# Designing a minibinder against a Chloroflexota glutaredoxin

Target glutaredoxin sequence: MIKLYRKENSQQADAIEAEFHEMVLGYDREVVDEKSAAQMFGMETRLPVITNNEKVVSGGEIPAYIKELKQLMHDWQLFQGDFCYVDDDGEVC

Starting binder, 64 residues: EIEIEEIDGIIEIEINANGYYLIIQIDENNIYMYLYTNGVSKFAFVKKSKKKIKEILKFIKKLA

Predicted complex (target, then binder):
Amino acid sequence: MIKLYRKENSQQADAIEAEFHEMVLGYDREVVDEKSAAQMFGMETRLPVITNNEKVVSGGEIPAYIKELKQLMHDWQLFQGDFCYVDDDGEVC
Amino acid sequence: EIEIEEIDGIIEIEINANGYYLIIQIDENNIYMYLYTNGVSKFAFVKKSKKKIKEILKFIKKLA
Repeated sequence: MIKLYRKENSQQADAIEAEFHEMVLGYDREVVDEKSAAQMFGMETRLPVITNNEKVVSGGEIPAYIKELKQLMHDWQLFQGDFCYVDDDGEVC
Repeated sequence: EIEIEEIDGIIEIEINANGYYLIIQIDENNIYMYLYTNGVSKFAFVKKSKKKIKEILKFIKKLA
């Protein structure tokens, strides 16, 4: 399960949610303050934080994680929008 | 976690990894794919072929 922990007013978190929405990716959104985040993830961790089961992604790791999700959704789209024709091997493309 | 079942000549593969839930159903001629993320579902329908199976396996490896 993907969860986004964010402050109420955060441009970075807004951008992350826009990326999730564009990918049509399901996630749980949770608005917390920095004190709650420190209790959950440690004193050095800053919002926004993305979790997926046991995985915790924050800070400089977030752009790479978003890129990974985008690549997965792009690969999925290749199954849906294929312009390939059946060839002599019986394959589509 | 990957689980494989066969029901009435249909092979069902269930993958649950990294917050993704992927169901693949393979019958004689077609492959049906359902990707779920926190209540959001995506569907794909492809004709069964060696090439498509290979591509699907690569995709599964990326989920894990």

The target site includes a helical stretch bearing Leu72, Asp75, Trp76 and Phe79, the following loop with Asp82 and Phe83, and another loop from Val24 to Tyr27. All structures and changes in binding here come from computation, not experiment.

Each round makes substitutions in the reference, the best binder so far. Target residues are always labelled as such.

## Round 1: phenylalanine 59 to tryptophan, leucine 63 to isoleucine

Problem: Both positions lie in the binder's helix, with unknown contacts because the starting design cannot be placed reliably. Do a larger ring and different branching help?

Solution: Predicted affinity decreases. The placement stays uncertain, so contacts offer no explanation.

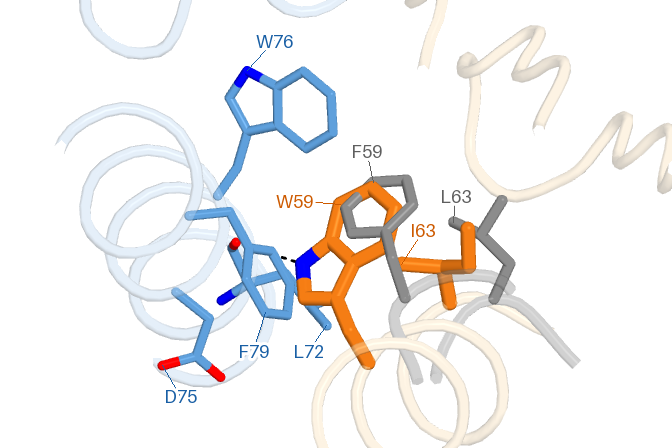
Phenylalanine 59 to tryptophan and leucine 63 to isoleucine, old side chains gray and new orange, with target Leu72, Asp75, Trp76 and Phe79 in blue. Only one of the repeated predictions is pictured each time, with dashes for its possible hydrogen bonds; some don't hold up in repeat predictions, and the text doesn't count them.

## Round 2: leucine 22 to tryptophan, phenylalanine 43 to asparagine

Problem: Strand 3 gains an aromatic ring and strand 5 loses one, at positions without known partners. What follows?

Solution: The variant ranks lower, and no dependable binding geometry emerges to show why.

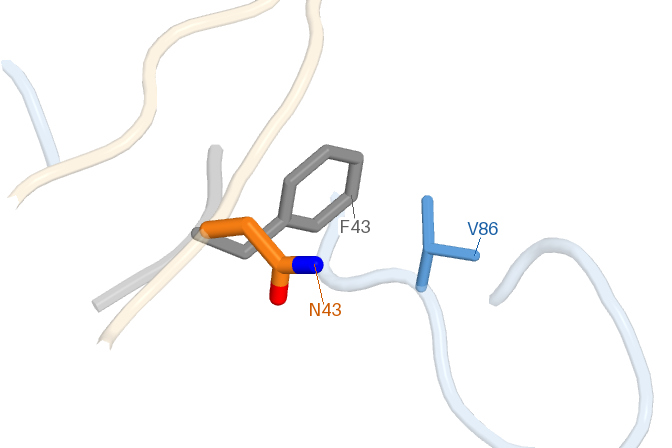
Phenylalanine 43 to asparagine with target Val86, the old binder overlaid on the new pose.

## Round 3: lysine 42 to valine, lysine 52 to tryptophan

Problem: These lysines, in strand 5 and the helix, have no established contacts. Are hydrophobic replacements preferable?

Solution: The pair is computed to be unfavorable. How the binder sits remains unresolved, as does the cause.

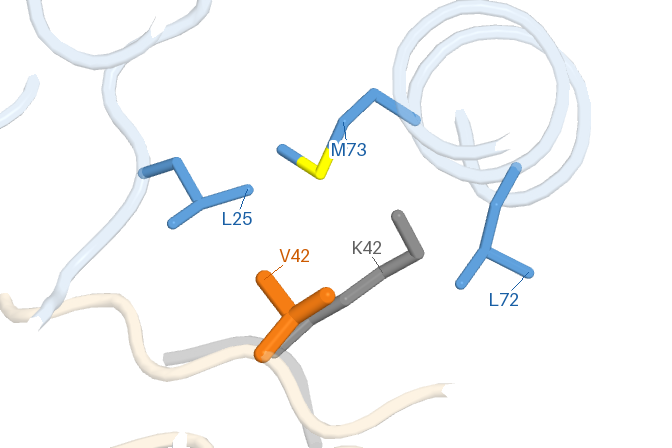
Lysine 42 to valine with target Leu25, Leu72 and Met73, the old binder overlaid on the new pose.

## Round 4: alanine 44 to isoleucine, lysine 50 to histidine

Problem: With contacts still unknown, what comes of more bulk in strand 5 and less positive charge in the helix?

Solution: This design is predicted to bind worse, again without a trustworthy complex to interpret.

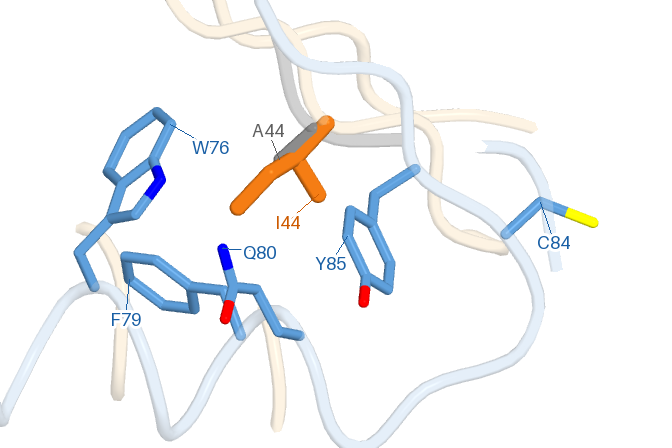
Alanine 44 to isoleucine with target Trp76, Phe79 and Gln80, the old binder overlaid on the new pose.

## Round 5: tyrosine 20 to phenylalanine, lysine 52 to isoleucine

Problem: Strand 3 loses a hydroxyl and the helix a charge, neither with a known partner. Does lower polarity pay?

Solution: It ranks lower, with too uncertain a placement to say why. The starting design remains the reference.

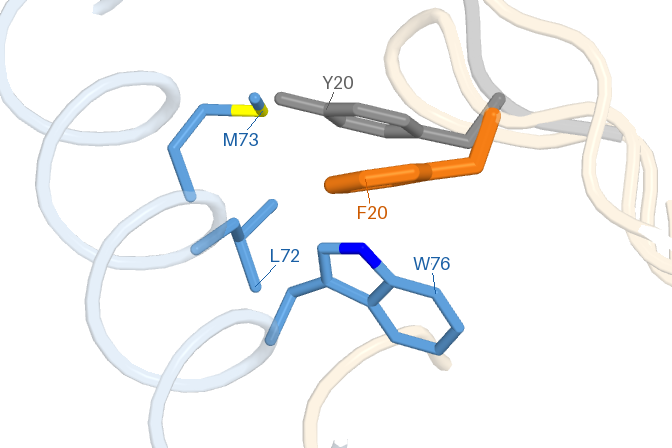
Tyrosine 20 to phenylalanine with target Leu72, Met73 and Trp76, the old binder overlaid on the new pose.

## Round 6: threonine 37 to asparagine, lysine 52 to arginine

Problem: Neither Thr37 in strand 4 nor Lys52 in the helix has defined contacts. What if each keeps its polar character but changes shape?

Solution: Predicted affinity increases, and both substitutions enter the reference. The binder now has a credible position. Asn37 hydrogen-bonds to the backbone of target Gly26, while Arg52 bonds to the backbone of target Leu78 and forms a salt bridge with target Asp82. These links may anchor separate parts of the site, though neither substitution can be credited alone.

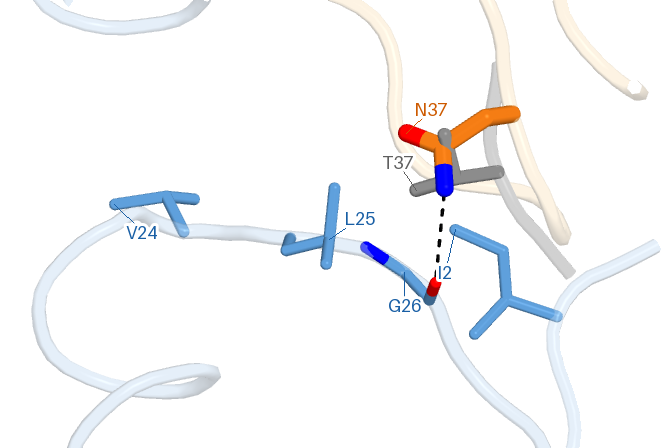
Threonine 37 to asparagine with target Val24, Leu25 and Gly26.

## Round 7: asparagine 38 to serine, isoleucine 56 to tyrosine

Problem: Loop residue Asn38 lies against target Met1, Gly26 and Tyr27 and hydrogen-bonds to the backbone of target Ile2. Helical Ile56 touches target Phe79. Can one shrink and the other grow?

Solution: Predicted affinity decreases sharply, and the placement becomes unreliable. Serine may be too short for the backbone bond, or tyrosine may crowd target Phe79.

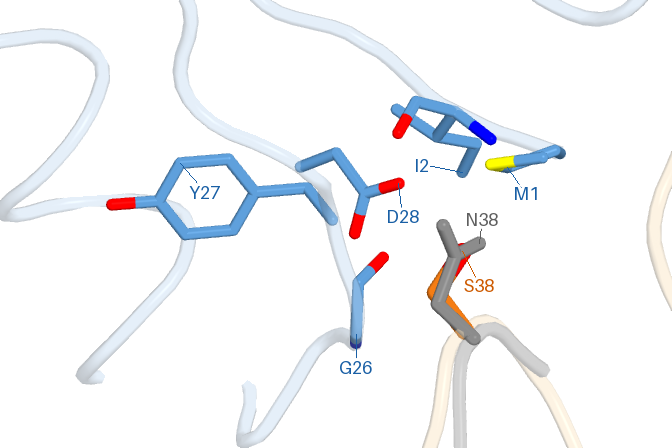
Asparagine 38 to serine with target Met1, Ile2, Gly26 and Tyr27, overlaid on the earlier pose.

## Round 8: methionine 33 to glutamine, asparagine 37 to methionine

Problem: In strand 4, Met33 rests on target Trp76 and Phe79, and Asn37 bonds to target Gly26. What if polar and nonpolar trade places?

Solution: The exchange is computed to be highly unfavorable and leaves no convincing complex. Both changes plausibly mismatch their surroundings: glutamine brings an amide to an aromatic patch, and methionine cannot donate asparagine's hydrogen bond.

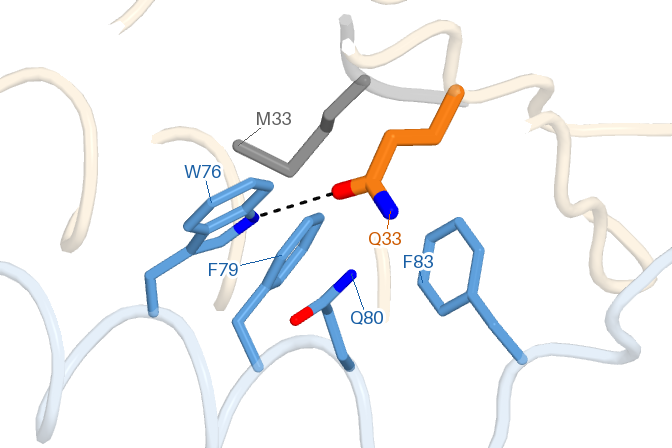
Methionine 33 to glutamine with target Trp76 and Phe79.

## Round 9: glycine 19 to proline, valine 46 to alanine

Problem: Loop residue Gly19 grazes target Met1, Asn52 and Asn53. Val46 in strand 5 meets target Phe79 and Asp82. How do a stiffer loop and a smaller side chain fare?

Solution: The variant ranks lower and its orientation is uncertain. Proline may distort the loop, or alanine may leave a gap beside target Phe79.

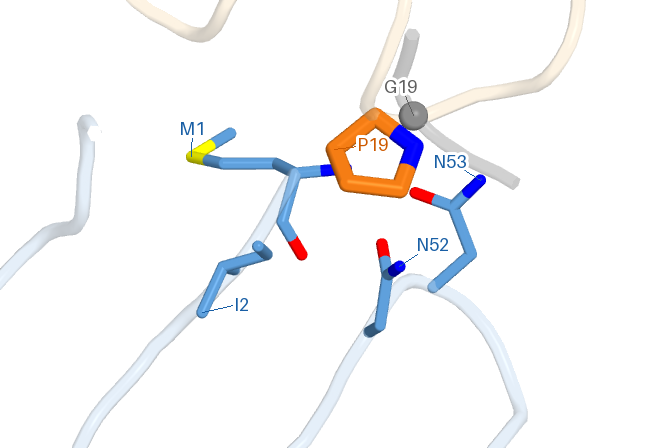
Glycine 19 to proline with target Met1, Asn52 and Asn53, overlaid on the earlier pose.

## Round 10: lysine 42 to tyrosine, lysine 62 to glutamate

Problem: Lys42 hydrogen-bonds to the backbone of target Met23 and Val24 and leans on target Trp76. Helical Lys62 forms a salt bridge with target Asp75. What do a ring and a charge reversal bring?

Solution: The design is predicted to bind far worse, with no settled position. Glutamate probably repels target Asp75, and tyrosine may not reproduce lysine's backbone bonds.

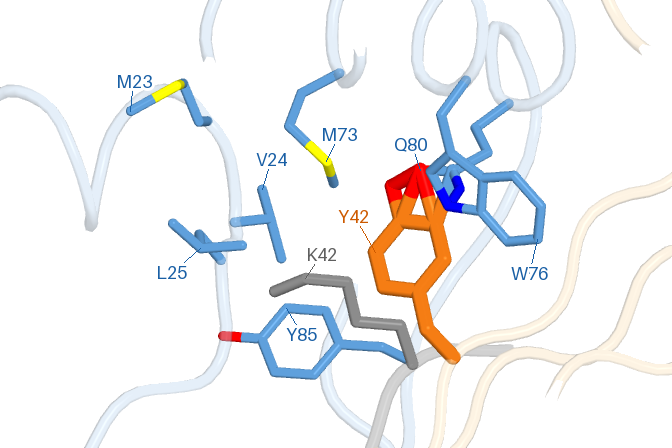
Lysine 42 to tyrosine with target Met23, Val24 and Trp76.

## Round 11: tyrosine 20 to phenylalanine, lysine 62 to arginine

Problem: Tyr20 contacts target Leu25 and Leu72, while Lys62 pairs with target Asp75. How much do two conservative substitutions matter?

Solution: Predicted affinity increases greatly, and both are carried forward. Phe20 keeps the old partners and adds target Leu69 and Met73. Arg62 retains the salt bridge and reaches target Leu72, although Leu22 slips back from target Trp76.

A ring without a hydroxyl probably suits this hydrophobic patch better, but the contributions are not separated. Phe20 also appears in the lower-ranking variant of round 5, so the accompanying residues matter.

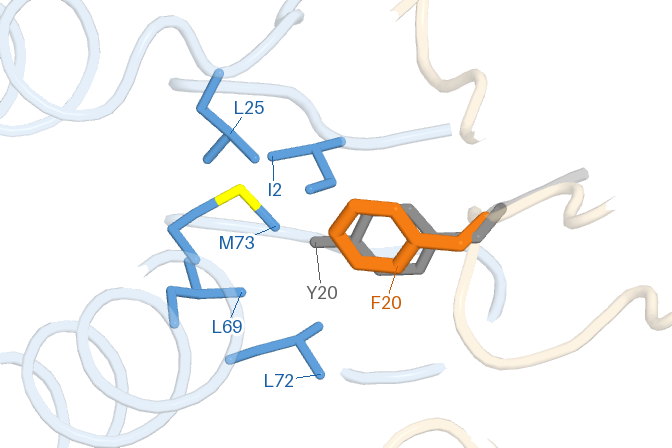
Tyrosine 20 to phenylalanine with target Leu25, Leu69, Leu72 and Met73.

## Round 12: glycine 19 to tyrosine, leucine 22 to tyrosine

Problem: Gly19 only brushes target Met1, Asn52 and Asn53, and Leu22 in strand 3 scarcely reaches target Trp76. Can larger side chains build on these contacts?

Solution: The variant ranks far lower and cannot be positioned with confidence. The loop may need glycine's flexibility, or Tyr22 may disturb the binder's own packing.

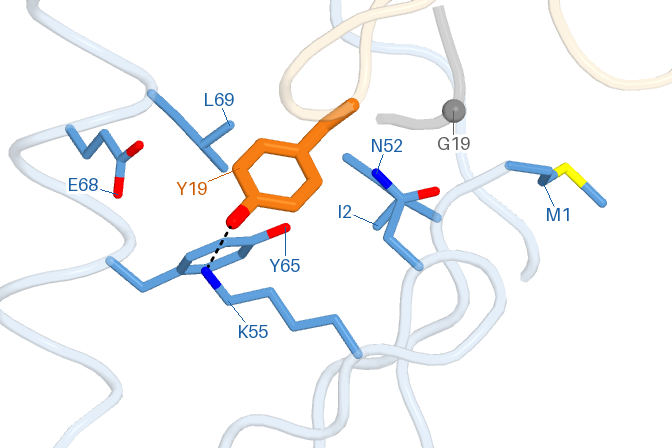
Glycine 19 to tyrosine with target Met1, Asn52, Tyr65 and Leu69.

## Round 13: alanine 44 to tyrosine, leucine 63 to tryptophan

Problem: Ala44 sits against target Trp76 and Phe79, and Leu63 against target Leu72. Does this nonpolar surface welcome more rings?

Solution: Adding them is computed to be strongly unfavorable, and the binding geometry is no longer clear. Crowding is plausible and would also fit isoleucine at position 44 in round 4.

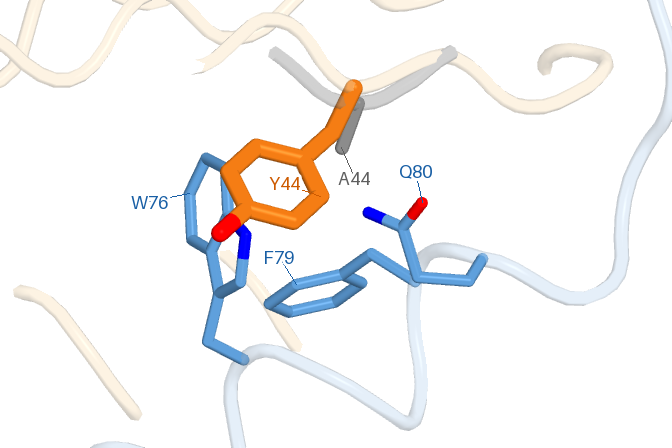
Alanine 44 to tyrosine with target Trp76, Phe79 and Gln80, overlaid on the earlier pose.

## Round 14: phenylalanine 43 to proline, glutamate 55 to glutamine

Problem: The backbone of Phe43 hydrogen-bonds to target Gln80, and helical Glu55 touches target Phe79. What happens with a constrained backbone and a neutral amide?

Solution: Predicted affinity decreases steeply, leaving no reliable contacts. Proline is the likelier cause, since it lacks a backbone amide hydrogen and tends to disrupt strands.

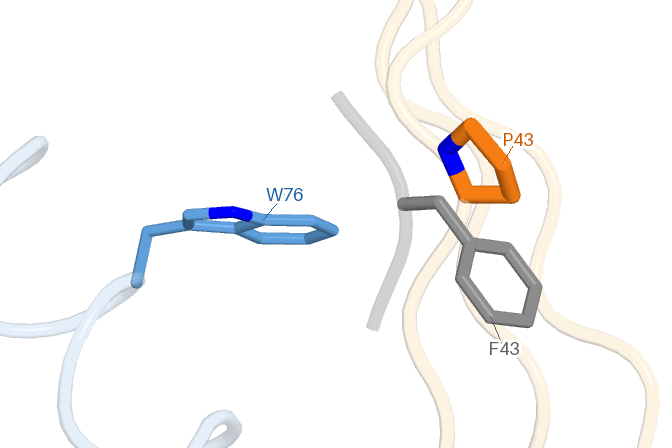
Phenylalanine 43 to proline with target Trp76, overlaid on the earlier pose.

## Round 15: lysine 42 to tryptophan, valine 46 to histidine

Problem: Lys42 bonds to the backbone of target Val24 and touches target Trp76, while Val46 meets target Phe79 and Asp82. Do rings suit these strand 5 positions?

Solution: This binder is predicted to bind much worse, and its placement is doubtful. As with valine and tyrosine at position 42, losing lysine's flexible hydrogen-bond donor may matter. Histidine may also fit poorly in valine's space.

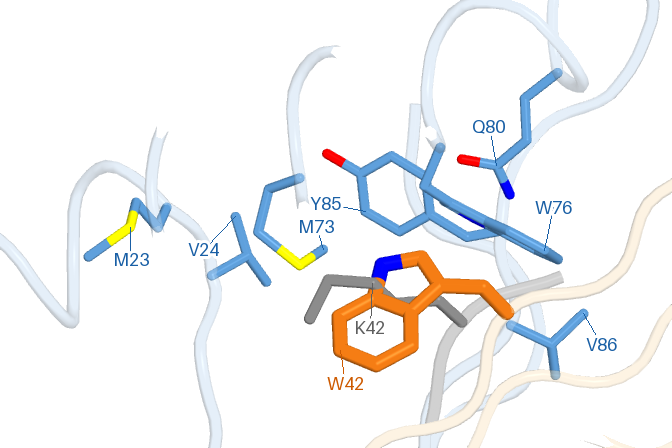
Lysine 42 to tryptophan with target Met23, Val24 and Trp76.

## Round 16: phenylalanine 20 to isoleucine, asparagine 38 to tryptophan

Problem: Phe20 nestles among target Leu25, Leu69, Leu72 and Met73, and Asn38 bonds to the backbone of target Ile2. How do a branched chain and a large ring compare?

Solution: Together they rank far lower, without a dependable pose. Isoleucine may cover less of the hydrophobic patch, and tryptophan may sacrifice the backbone bond.

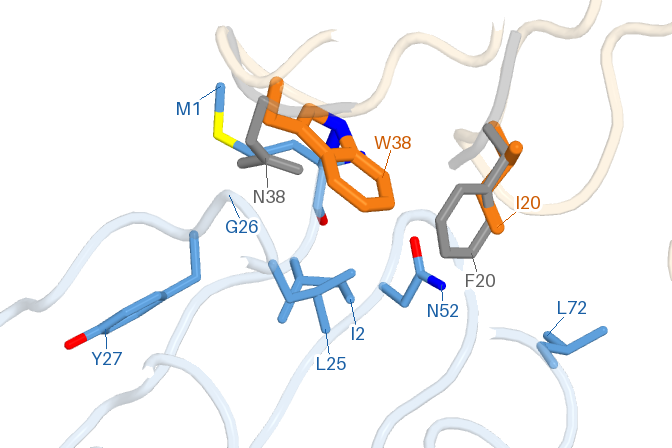
Asparagine 38 to tryptophan and phenylalanine 20 to isoleucine with target Ile2, Leu25, Gly26 and Leu72.

## Round 17: asparagine 38 to tryptophan, valine 40 to glutamine

Problem: Asn38 contacts target Met1, Ile2, Gly26 and Tyr27, and Val40 in strand 5 touches target Gly26. How does tryptophan fare beside glutamine, with Phe20 retained?

Solution: Predicted affinity decreases greatly, although the complex stays well defined. Trp38 lies against target Met1, Gly26, Tyr27 and Asp28 but lacks the bond to target Ile2. Gln40 adds target Val24, and Lys42 gains contact with target Met73 and a bond to the backbone of target Met23. The lost hydrogen bond may outweigh these gains, though Gln40 could share the blame.

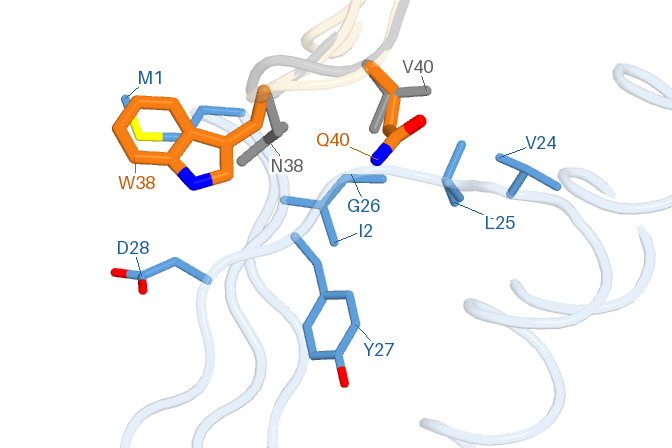
Asparagine 38 to tryptophan and valine 40 to glutamine with target Met1, Ile2 and Val24 through Asp28.

## Round 18: glycine 19 to serine, leucine 35 to phenylalanine

Problem: Gly19 skims target Met1, Asn52 and Asn53, and Leu35 in strand 4 rests on target Trp76. Is modest enlargement useful?

Solution: The pair is computed to be very unfavorable, with no clear docking arrangement. Phenylalanine may crowd target Trp76. Alternatively, the loop may need glycine, as the proline and tyrosine variants also suggest.

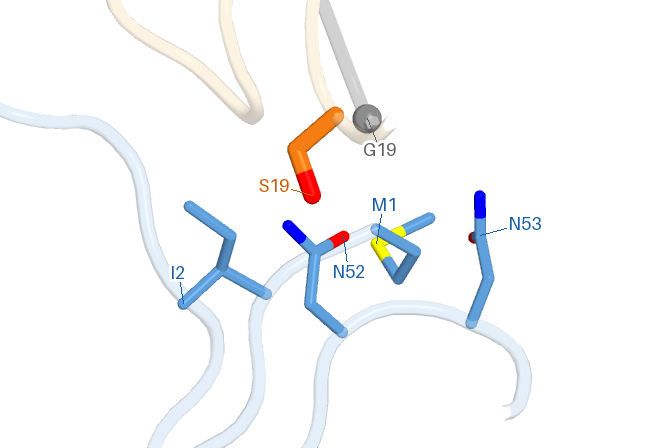
Glycine 19 to serine with target Met1, Asn52 and Asn53, overlaid on the earlier pose.

## Round 19: phenylalanine 45 to histidine, glutamate 55 to glutamine

Problem: Phe45 in strand 5 contacts target Asp82, Phe83 and Cys84, and Glu55 touches target Phe79. What results from a smaller, polar ring and one less negative charge?

Solution: The design ranks higher and becomes the reference. His45 touches only target Phe83, Gln55 stays against target Phe79, and Arg52 now also rests on that ring. Removing a charge near target Asp75 and Asp82 may help, but histidine's share is unknown. Gln55 appearing here strengthens the case against proline in round 14.

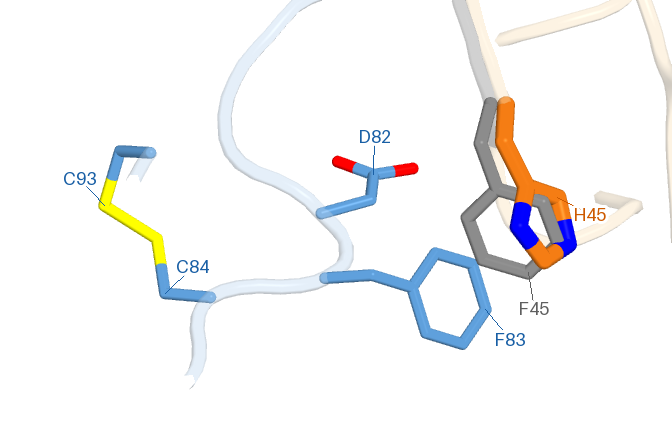
Phenylalanine 45 to histidine with target Asp82, Phe83, Cys84 and Cys93.

## The final design

The round 19 design is the best overall and ranks far higher than the start. It carries the new residues Phe20, Asn37, His45, Arg52, Gln55 and Arg62, and its interface is predicted with confidence.

Final sequence: EIEIEEIDGIIEIEINANGFYLIIQIDENNIYMYLYNNGVSKFAHVKKSKKRIKQILKFIKRLA

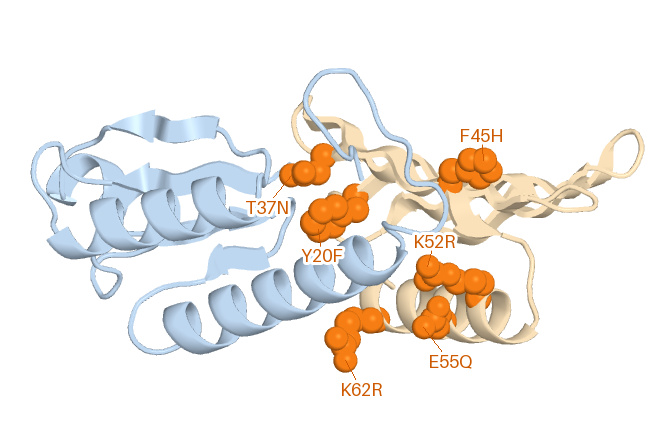
The final complex, target pale blue and binder pale orange, with side chains that differ from the start as orange spheres.

## What this target wants from a binder

Because substitutions come in pairs, preferences at single positions are inferences. The predictions favor closely fitted nonpolar side chains at the center: Met33, Leu35, Ala44, Val46, Ile56 and Phe59 around target Trp76 and Phe79, with Phe20 and Leu63 at the patch around target Leu72.

Around that center, they favor specific polar links. Asn37, Asn38 and Lys42 bond to the target backbone at Gly26, Ile2 and Val24, while Arg52 and Arg62 pair with target Asp82 and Asp75. Strand 5 offers its own backbone to target Gln80 and Asp82, and His45 with neutral Gln55 is favored as a pair.

The predictions argue against replacing Gly19, putting proline in strand 5, placing negative charge at position 62, enlarging the side chains facing the target's aromatic rings, or trading hydrogen bonds for extra bulk.